Mutating a minibinder against a Flavobacteriaceae DUF4174 protein

A surface that mixes greasy and charged side chains asks a binder to bury the former without stranding the latter away from water. That was the problem posed to a 67-residue minibinder by a DUF4174 domain-containing protein from Flavobacteriaceae. All structures and effects described here were computed, and none was confirmed by experiment.

Target sequence, possibly one domain of the protein: MVVETQNNIIRSGFILIGILMINYAHGQDLNKHLWENRVVLIMTQNQDSKDYQDQIAEFYKFPSELKERKMLIYHVLPQRYTLINDAVDPEQNEWVSSSALFDKFARKNVDFKVVLIGLDGGNKLEKNGLLSAEELFGTIDSMPMRRAELNKKRNR

Starting binder: SELEEFERLVDEIDDGKPSASPREIAKFARRANRLLHSGKLSGKEKEAVEYYLEKMSKYLRLVLGFW

This is the structural model for those sequences.
């Protein structure tokens, strides 16, 4: 009885720590996408920059391929961010006033950064320059859940 | 109930012998996460589902590795 009670207390504390670590790694603003979508964060100090414009243009070429892989694209500035799924005009989107995503994922002295977050909420890929569609899709297509999605679709 | 279903799955995970496949457990995790963000849970229920989701997510990361 005492040993069992002690084990329950230890497990409860361990579980609480685990819950906090998951929220901390994924960011609370993105928790709603867990196990639903893969997420790309495009982080920039300035939307007029060449790196940002080149990244938007690269992804704009492949809307169906992004959608098939359950991708969500977040545009992230230091003090605000927005979710843009079909390369819709960013100025017409609803922006969230928050530094949370930029502070969490961009860190200091970053002018431009792209981060891929998997279905599990983990950081899978980071680049301080253009992330090509080829590299993005190649990375996603190597994941176990993506391979299972492709096999099920083919066997239909 | 759905909460009882999550609890039973998590108990099996804690025992190291879940009968559900990783793909099925991922569907449970998705359902749990949607429930958390539905606005329909309160207090104790929300804490329970958060716990269940964490356990399922930790297990999936362990058995499947890179996602």
């Amino acid at each position: 009885m005492v040993v069992e009670t002690q084990n329950n207390i230890i497990r409860s504390g361990f579980i609480l720590i685990g819950i906090l670590m998951i929220n901390y790694a994924h960011g609370q603003d993105l928790n709603k996408h867990l196990w639903e979508n893969r997420v790309v964060l495009i982080m920039t100090q300035n939307q007029d920059s060449k790196d940002y414009q080149d990244q938007i243009a690269e992804f704009y070429k492949f809307p169906s391929e992004l959608k098939e892989r359950k991708m969500l694209i977040y545009h992230v500035l230091p003090q605000r961010y927005t979710l843009i799924n079909d390369a819709v005009d960013p100025e017409q989107n609803e922006w969230v006033s928050s530094s949370a995503l930029f502070d969490k994922f961009a860190r200091k002295n970053v002018d431009f950064k792209v981060v891929l977050i998997g279905l599990d909420g983990g950081n899978k890929l980071e680049k301080n320059g253009l992330l090509s569609a080829e590299e993005l899709f190649g990375t996603i297509d190597s994941m176990p859940m993506r391979r299972a999605e492709l096999n099920k679709k083919r066997n239909r | 109930s759905e909460l009882e279903e999550f609890e039973r799955l998590v108990d099996e995970i804690d025992d190291g012998k879940p009968s559900a496949s990783p793909r099925e457990i991922a569907k449970f995790a998705r359902r749990a996460n949607r429930l958390l963000h539905s606005g329909k849970l309160s207090g104790k229920e929300k804490e329970a589902v958060e716990y269940y989701l964490e356990k399922m997510s930790k297990y999936l990361r362990l058995v499947l590795g890179f996602w």

Each round mutated the working design, meaning the best binder so far. The starting binder had no reliable placement on the target.

Round 1. Under Arg23Glu in the binder's second helix and Ser57Glu in its third, predicted affinity went down. Both mutations made the binder more acidic, but with neither complex well defined, no contact could be blamed.

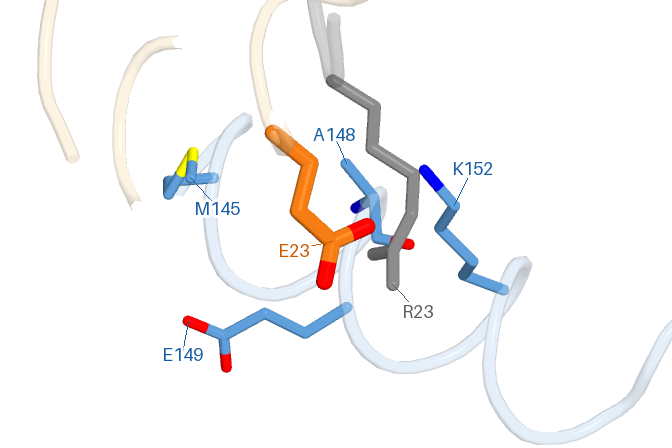
Arg23Glu near target Met145, Ala148, Glu149 and Lys152, with the old side chain gray, the new one orange and target residues blue. Here and below, any dashes link polar atoms that lie close in one sampled model; only those that persist from model to model count as bonds in the text.

Round 2. In the variant with Leu53Lys and Arg61Val, the modelled interaction was weakened. The third helix traded a hydrophobe for a charge at one position and did the reverse at the other, and the binding mode stayed uncertain.

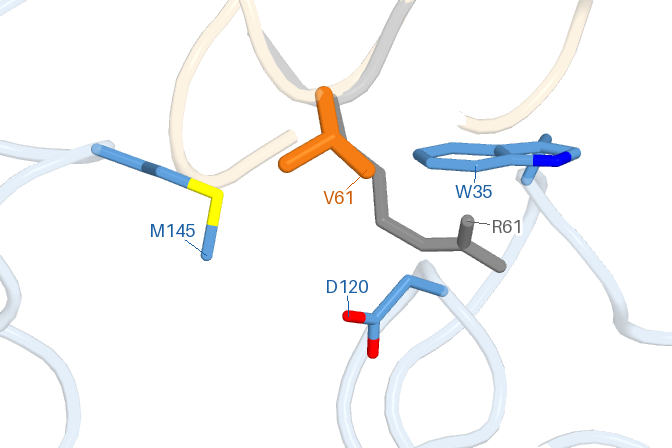
Arg61Val near target Trp35, Asp120 and Met145, with the old binder superposed on the new pose.

Round 3. The binder was changed by Glu54Asn, with no net effect on predicted binding. Replacing this third-helix acid with a shorter, neutral amide did not settle the docking, and the mutation was dropped.

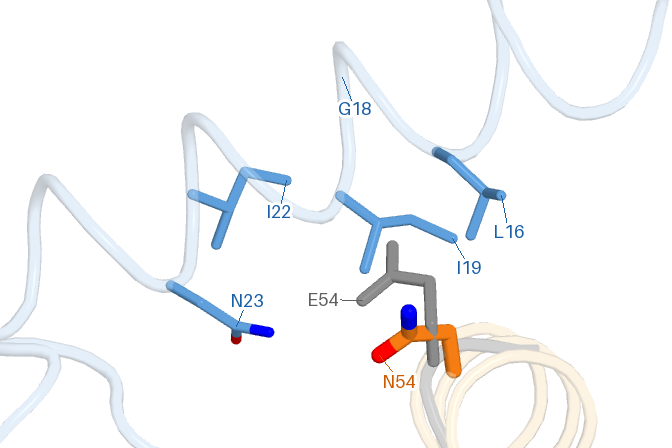
Glu54Asn near target Leu16, Ile19, Ile22 and Asn23.

Round 4. Under Ser57Asn and Arg61Asn, computed affinity fell. Asparagine is a poor helix former, so two on successive turns may have been costly, but there were no dependable contacts to examine.

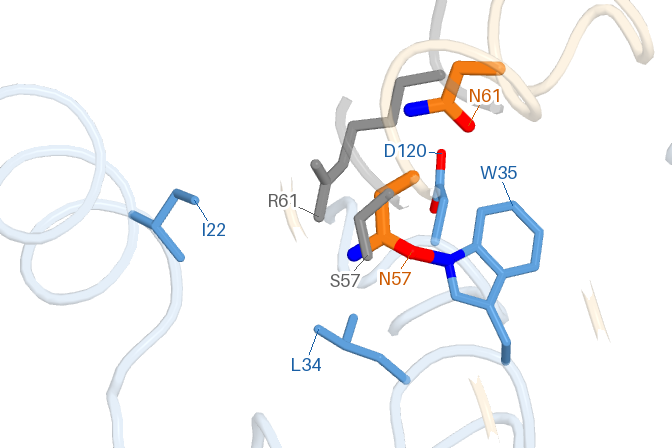
Ser57Asn and Arg61Asn near target Ile22, Leu34, Trp35 and Asp120.

Round 5. With Glu54Gly in the third helix and Phe66His in the binder's tail, the predicted interaction was about the same. A flexible residue and a more polar ring left the placement unresolved, and neither was kept.

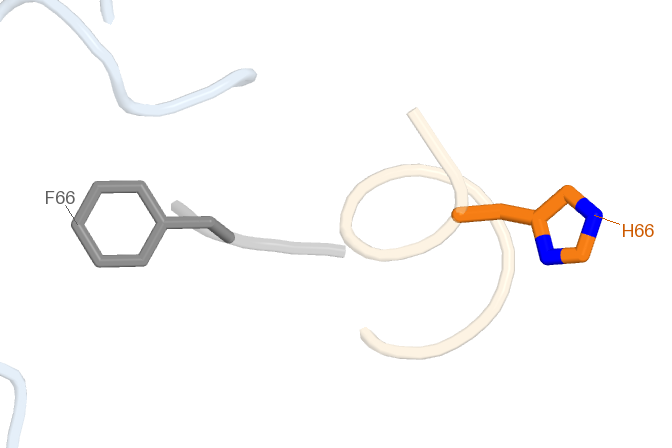
Phe66His, with the old binder superposed on the new pose and no target residue close enough to draw.

Round 6. The third helix received Lys55Val and Arg61Tyr, and predicted binding was impaired. Two positive charges gave way to more hydrophobic groups, with no trustworthy interface to explain the loss.

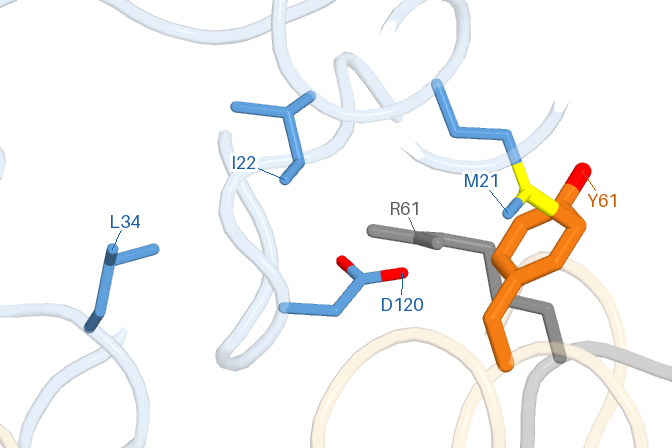
Arg61Tyr near target Met21, Ile22, Leu34 and Asp120.

Round 7. Under Leu60Gly and Arg61Lys, expected affinity went down. Lysine conserved the charge, while glycine removed a helix-favoring hydrophobe, and docking remained ambiguous. Every variant lacking binder Arg61 had fared worse, though each carried a second mutation.

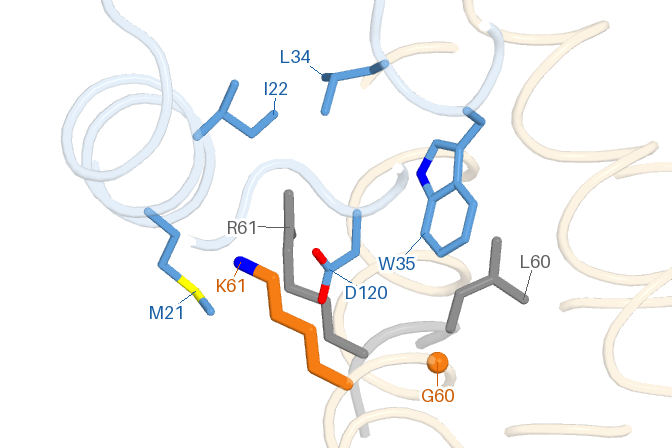
Leu60Gly and Arg61Lys near target Ile22, Leu34, Trp35 and Asp120.

Round 8. In the Lys44Glu variant, the modelled interaction was essentially unchanged. Reversing a charge early in the third helix produced no definite complex, so the starting sequence remained the working design.

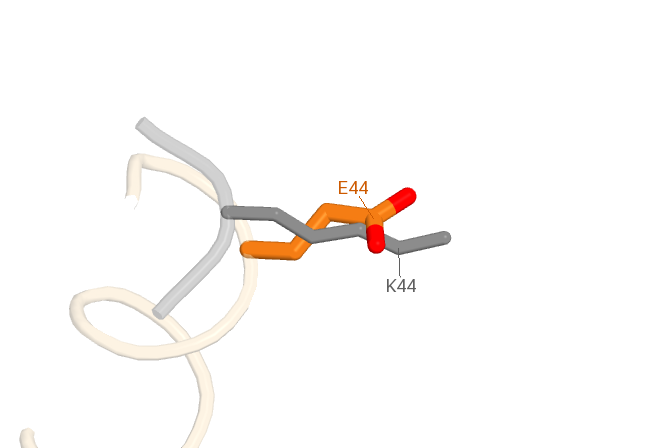
Lys44Glu, with no target residue close enough to draw.

Round 9. The binder was changed by Lys27Asp and Phe66Trp, and a large enhancement of predicted binding followed. It now docked in a defined way. Its Asp27, on the second helix, had no consistent partner, and Trp66 in the tail only grazed target Lys124. These contacts did not explain the gain, and neither mutation could be credited alone. Both were carried forward.

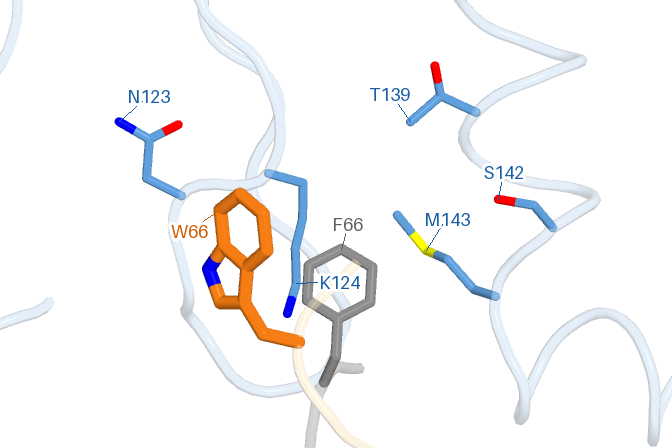
Phe66Trp near target Lys124, Thr139, Ser142 and Met143.

Round 10. Under Glu50Phe, predicted affinity dropped sharply. The third-helix glutamate had made no persistent target contact, yet with a ring in its place the defined docking was lost. The contacts offered no reason, and glutamate stayed.

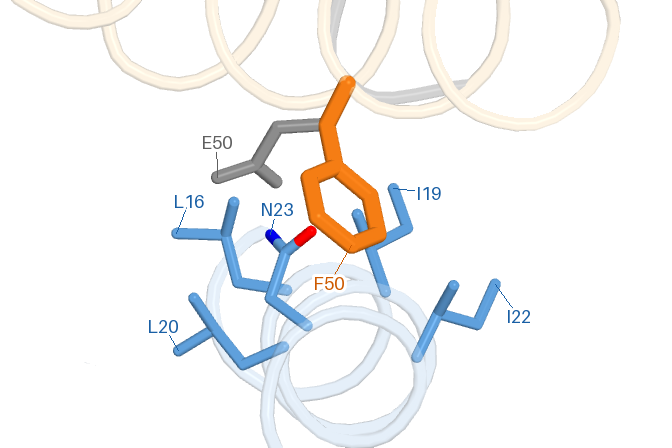
Glu50Phe near target Leu16, Ile19, Leu20 and Ile22, with the variant superposed on the earlier pose.

Round 11. In the Glu54Lys variant, the computed interaction was weakened. Binder Glu54 had rested against target Ile22, whereas the lysine only brushed target Leu20. Binder Arg61 gained a salt bridge to target Asp120, apparently too little compensation. Earlier replacements of Glu54 had been neutral, perhaps because there was then no settled packing to lose. The lysine was discarded.

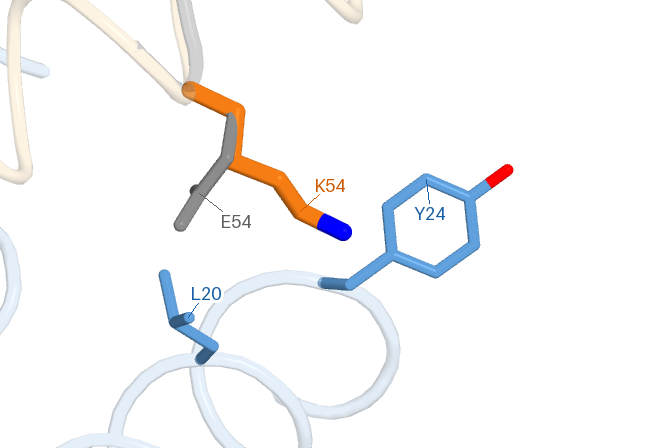
Glu54Lys near target Leu20 and Tyr24, with the old binder superposed on the new pose.

Round 12. The binder's last residue was changed by Trp67Ser, and predicted binding was enhanced. The tryptophan had lain against target Pro144, while serine only skimmed target Asp120 and Lys124. However, the binder shifted, and its Trp66 settled against Lys124. Removing one bulky ring may have let its neighbor seat better. Ser67 joined the working design.

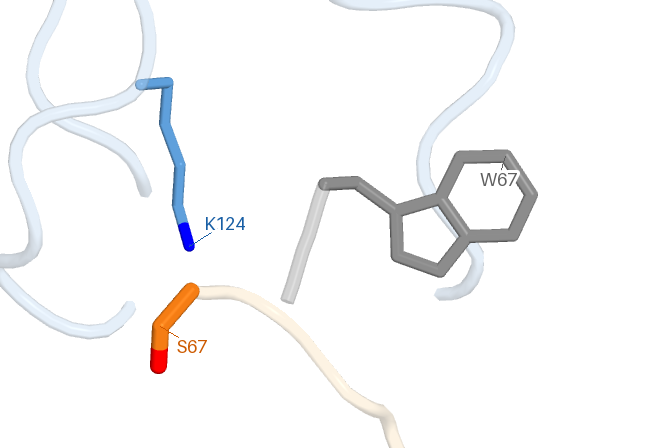
Trp67Ser near target Lys124, with the old binder superposed on the new pose.

Round 13. Under Arg23Phe, modelled affinity went up. The second-helix arginine had sat close to another positive charge, target Lys152, whereas phenylalanine lay against target Met145 and Ala148. The gain plausibly combined relief of repulsion with nonpolar packing. Glutamate, tried here with a second mutation in round 1, would have offered little such packing. Phe23 was kept.

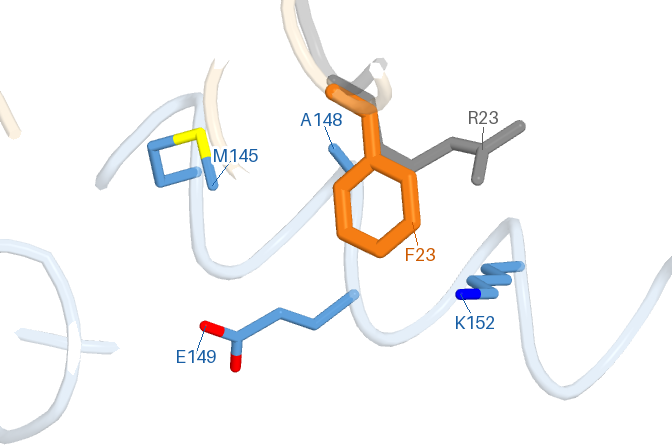
Arg23Phe near target Met145, Ala148, Glu149 and Lys152.

Round 14. In the variant with Ala29Leu and Arg34Tyr, the predicted interaction was greatly weakened. On the binder's second helix, Ala29 had nestled against target Trp35 and Arg34 had formed a salt bridge with target Glu36. The variant could no longer be placed reliably and was rejected. Leucine may have crowded the indole, and tyrosine could not supply the charge, but the two effects were not separated.

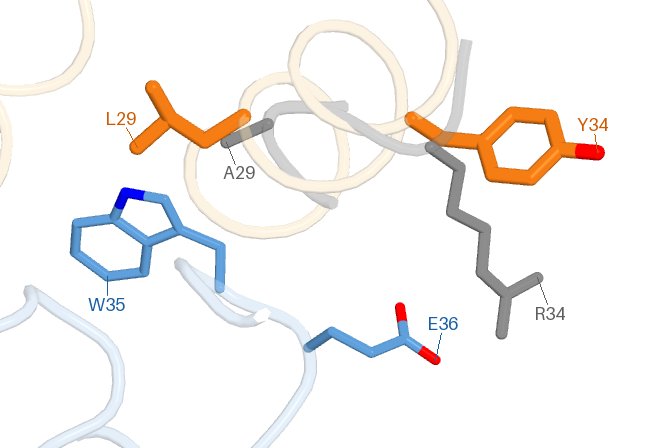
Ala29Leu and Arg34Tyr near target Trp35 and Glu36.

Round 15. The binder took Leu53Phe and Gly65Pro, and computed binding improved. From the third helix, leucine had reached only target Leu34, while the broader ring covered both Leu34 and Trp35. Proline kept glycine's glancing contact with target Asp120 and Lys124 and may have stiffened the tail. Binder Arg61 also came against Trp35, and binder Arg30 hydrogen-bonded to that residue's backbone, though it approached the like charge of target Lys70. Both mutations were retained, their separate contributions unknown.

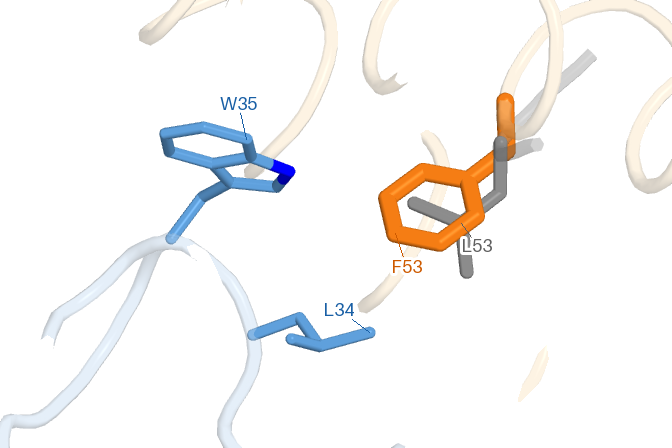
Leu53Phe near target Leu34 and Trp35.

Round 16. Under Asn33Glu and His37Trp in the second helix, predicted affinity fell steeply. Binder Asn33 had hydrogen-bonded to the backbone of target Asn31, Lys32 and Leu34. Glutamate, which lacks the amide's donor group, leaned on Lys32 and Leu34 but bonded only to the latter. Tryptophan met Lys32 as histidine had, and binder Tyr51 lost its packing with target Ile15. The broken backbone bonds were a likely contributor, and neither mutation was kept.

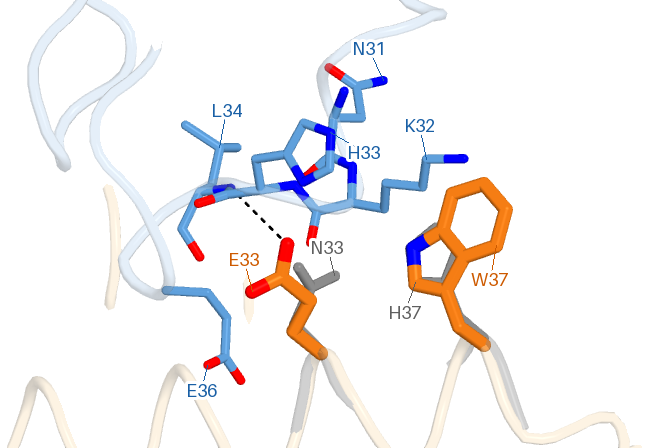
Asn33Glu and His37Trp near target Asn31, Lys32 and Leu34, with the old binder superposed on the new pose.

Round 17. With Asn33Thr and Glu47Met, the modelled interaction was severely weakened. Threonine touched target Lys32 but made none of the backbone bonds, and methionine lost the third-helix glutamate's faint contact with target Leu16. Binder Trp66 gave up its hydrogen bond to target Ser142 and its packing with Pro144. New contacts from binder Phe23 to target Glu149 and Lys152, and from binder Ser67 to target Met145, did not save the pair from rejection. Suspicion again fell on the loss of Asn33, although it was never mutated alone.

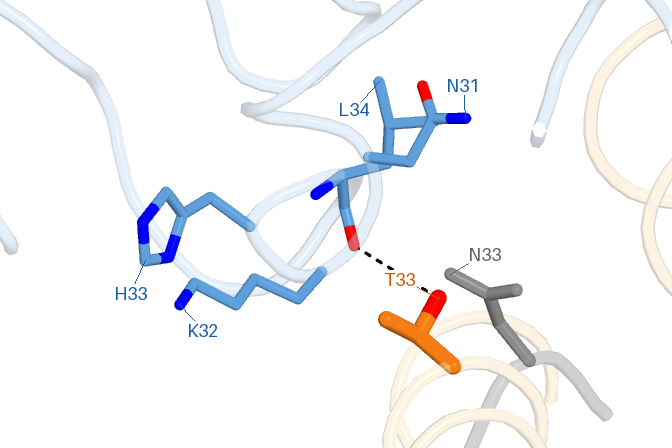
Asn33Thr near target Asn31, Lys32, His33 and Leu34.

Round 18. The binder was changed by Ser67Glu, with no net effect on expected binding. Both residues made a main-chain hydrogen bond with target Leu119 and lay against Asp120. Glutamate also reached target Pro144 and Met145, bonding to the latter's backbone, and binder Arg61 gained packing with Asp120. The cost of desolvating a carboxylate may have offset these additions. Serine stayed.

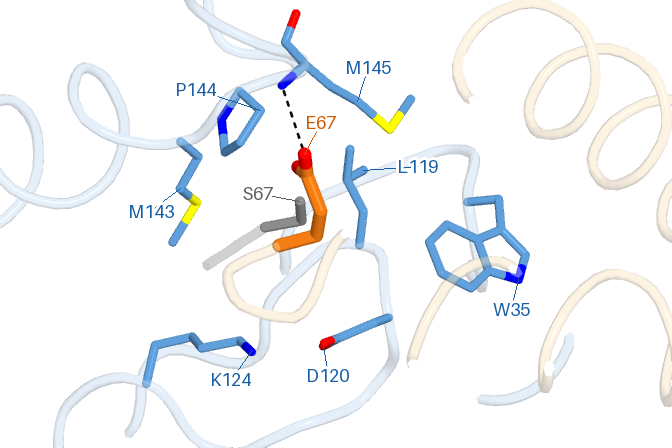
Ser67Glu near target Leu119, Asp120, Pro144 and Met145.

The best design was the one from round 15, carrying Arg23Phe, Lys27Asp, Leu53Phe, Gly65Pro, Phe66Trp and Trp67Ser. It had a confidently modelled interface and was predicted to bind far better than the start.

Final binder: SELEEFERLVDEIDDGKPSASPFEIADFARRANRLLHSGKLSGKEKEAVEYYFEKMSKYLRLVLPWS

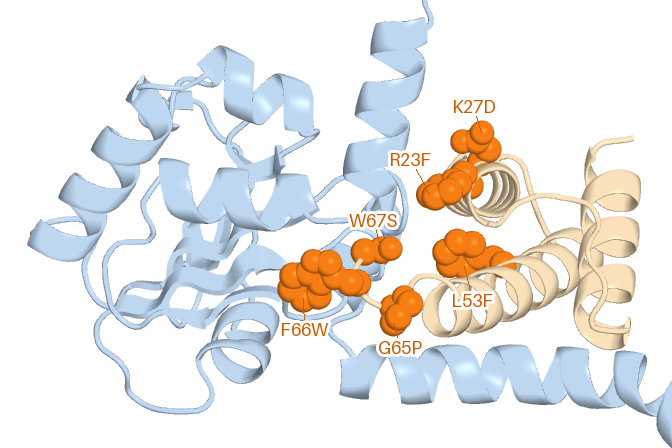
The final complex, with the target pale blue, the binder pale orange and side chains that differ from the start as orange spheres.

The predictions favored a binder that surrounded target Trp35, using a small Ala29, an aromatic Phe53, a hydrogen-bonding Ser57, and the longer chains of Leu60 and Arg61. Polar binder groups fastened this patch: the Asn33 amide to the backbone of target Asn31, Lys32 and Leu34, Arg61 to the backbone of Asp120, and Arg34 to the charge of Glu36.

At target Met145, the preference was for nonpolar cover, supplied by binder Phe23, Ala26 and Leu64, with binder Asp27 pairing with target Lys152 nearby. The favored tail had one large ring, Trp66, set among target Lys124, Thr139, Met143 and Pro144 and hydrogen-bonded to Ser142, followed by serine or glutamate bonding through its main chain to target Leu119.

Single mutations argued against arginine at binder position 23, phenylalanine at 50, lysine at 54 and tryptophan at 67. Less certainly, since the evidence came from paired mutations, the predictions also disfavored enlarging Ala29 or replacing Asn33, Arg34, Ser57 or Arg61.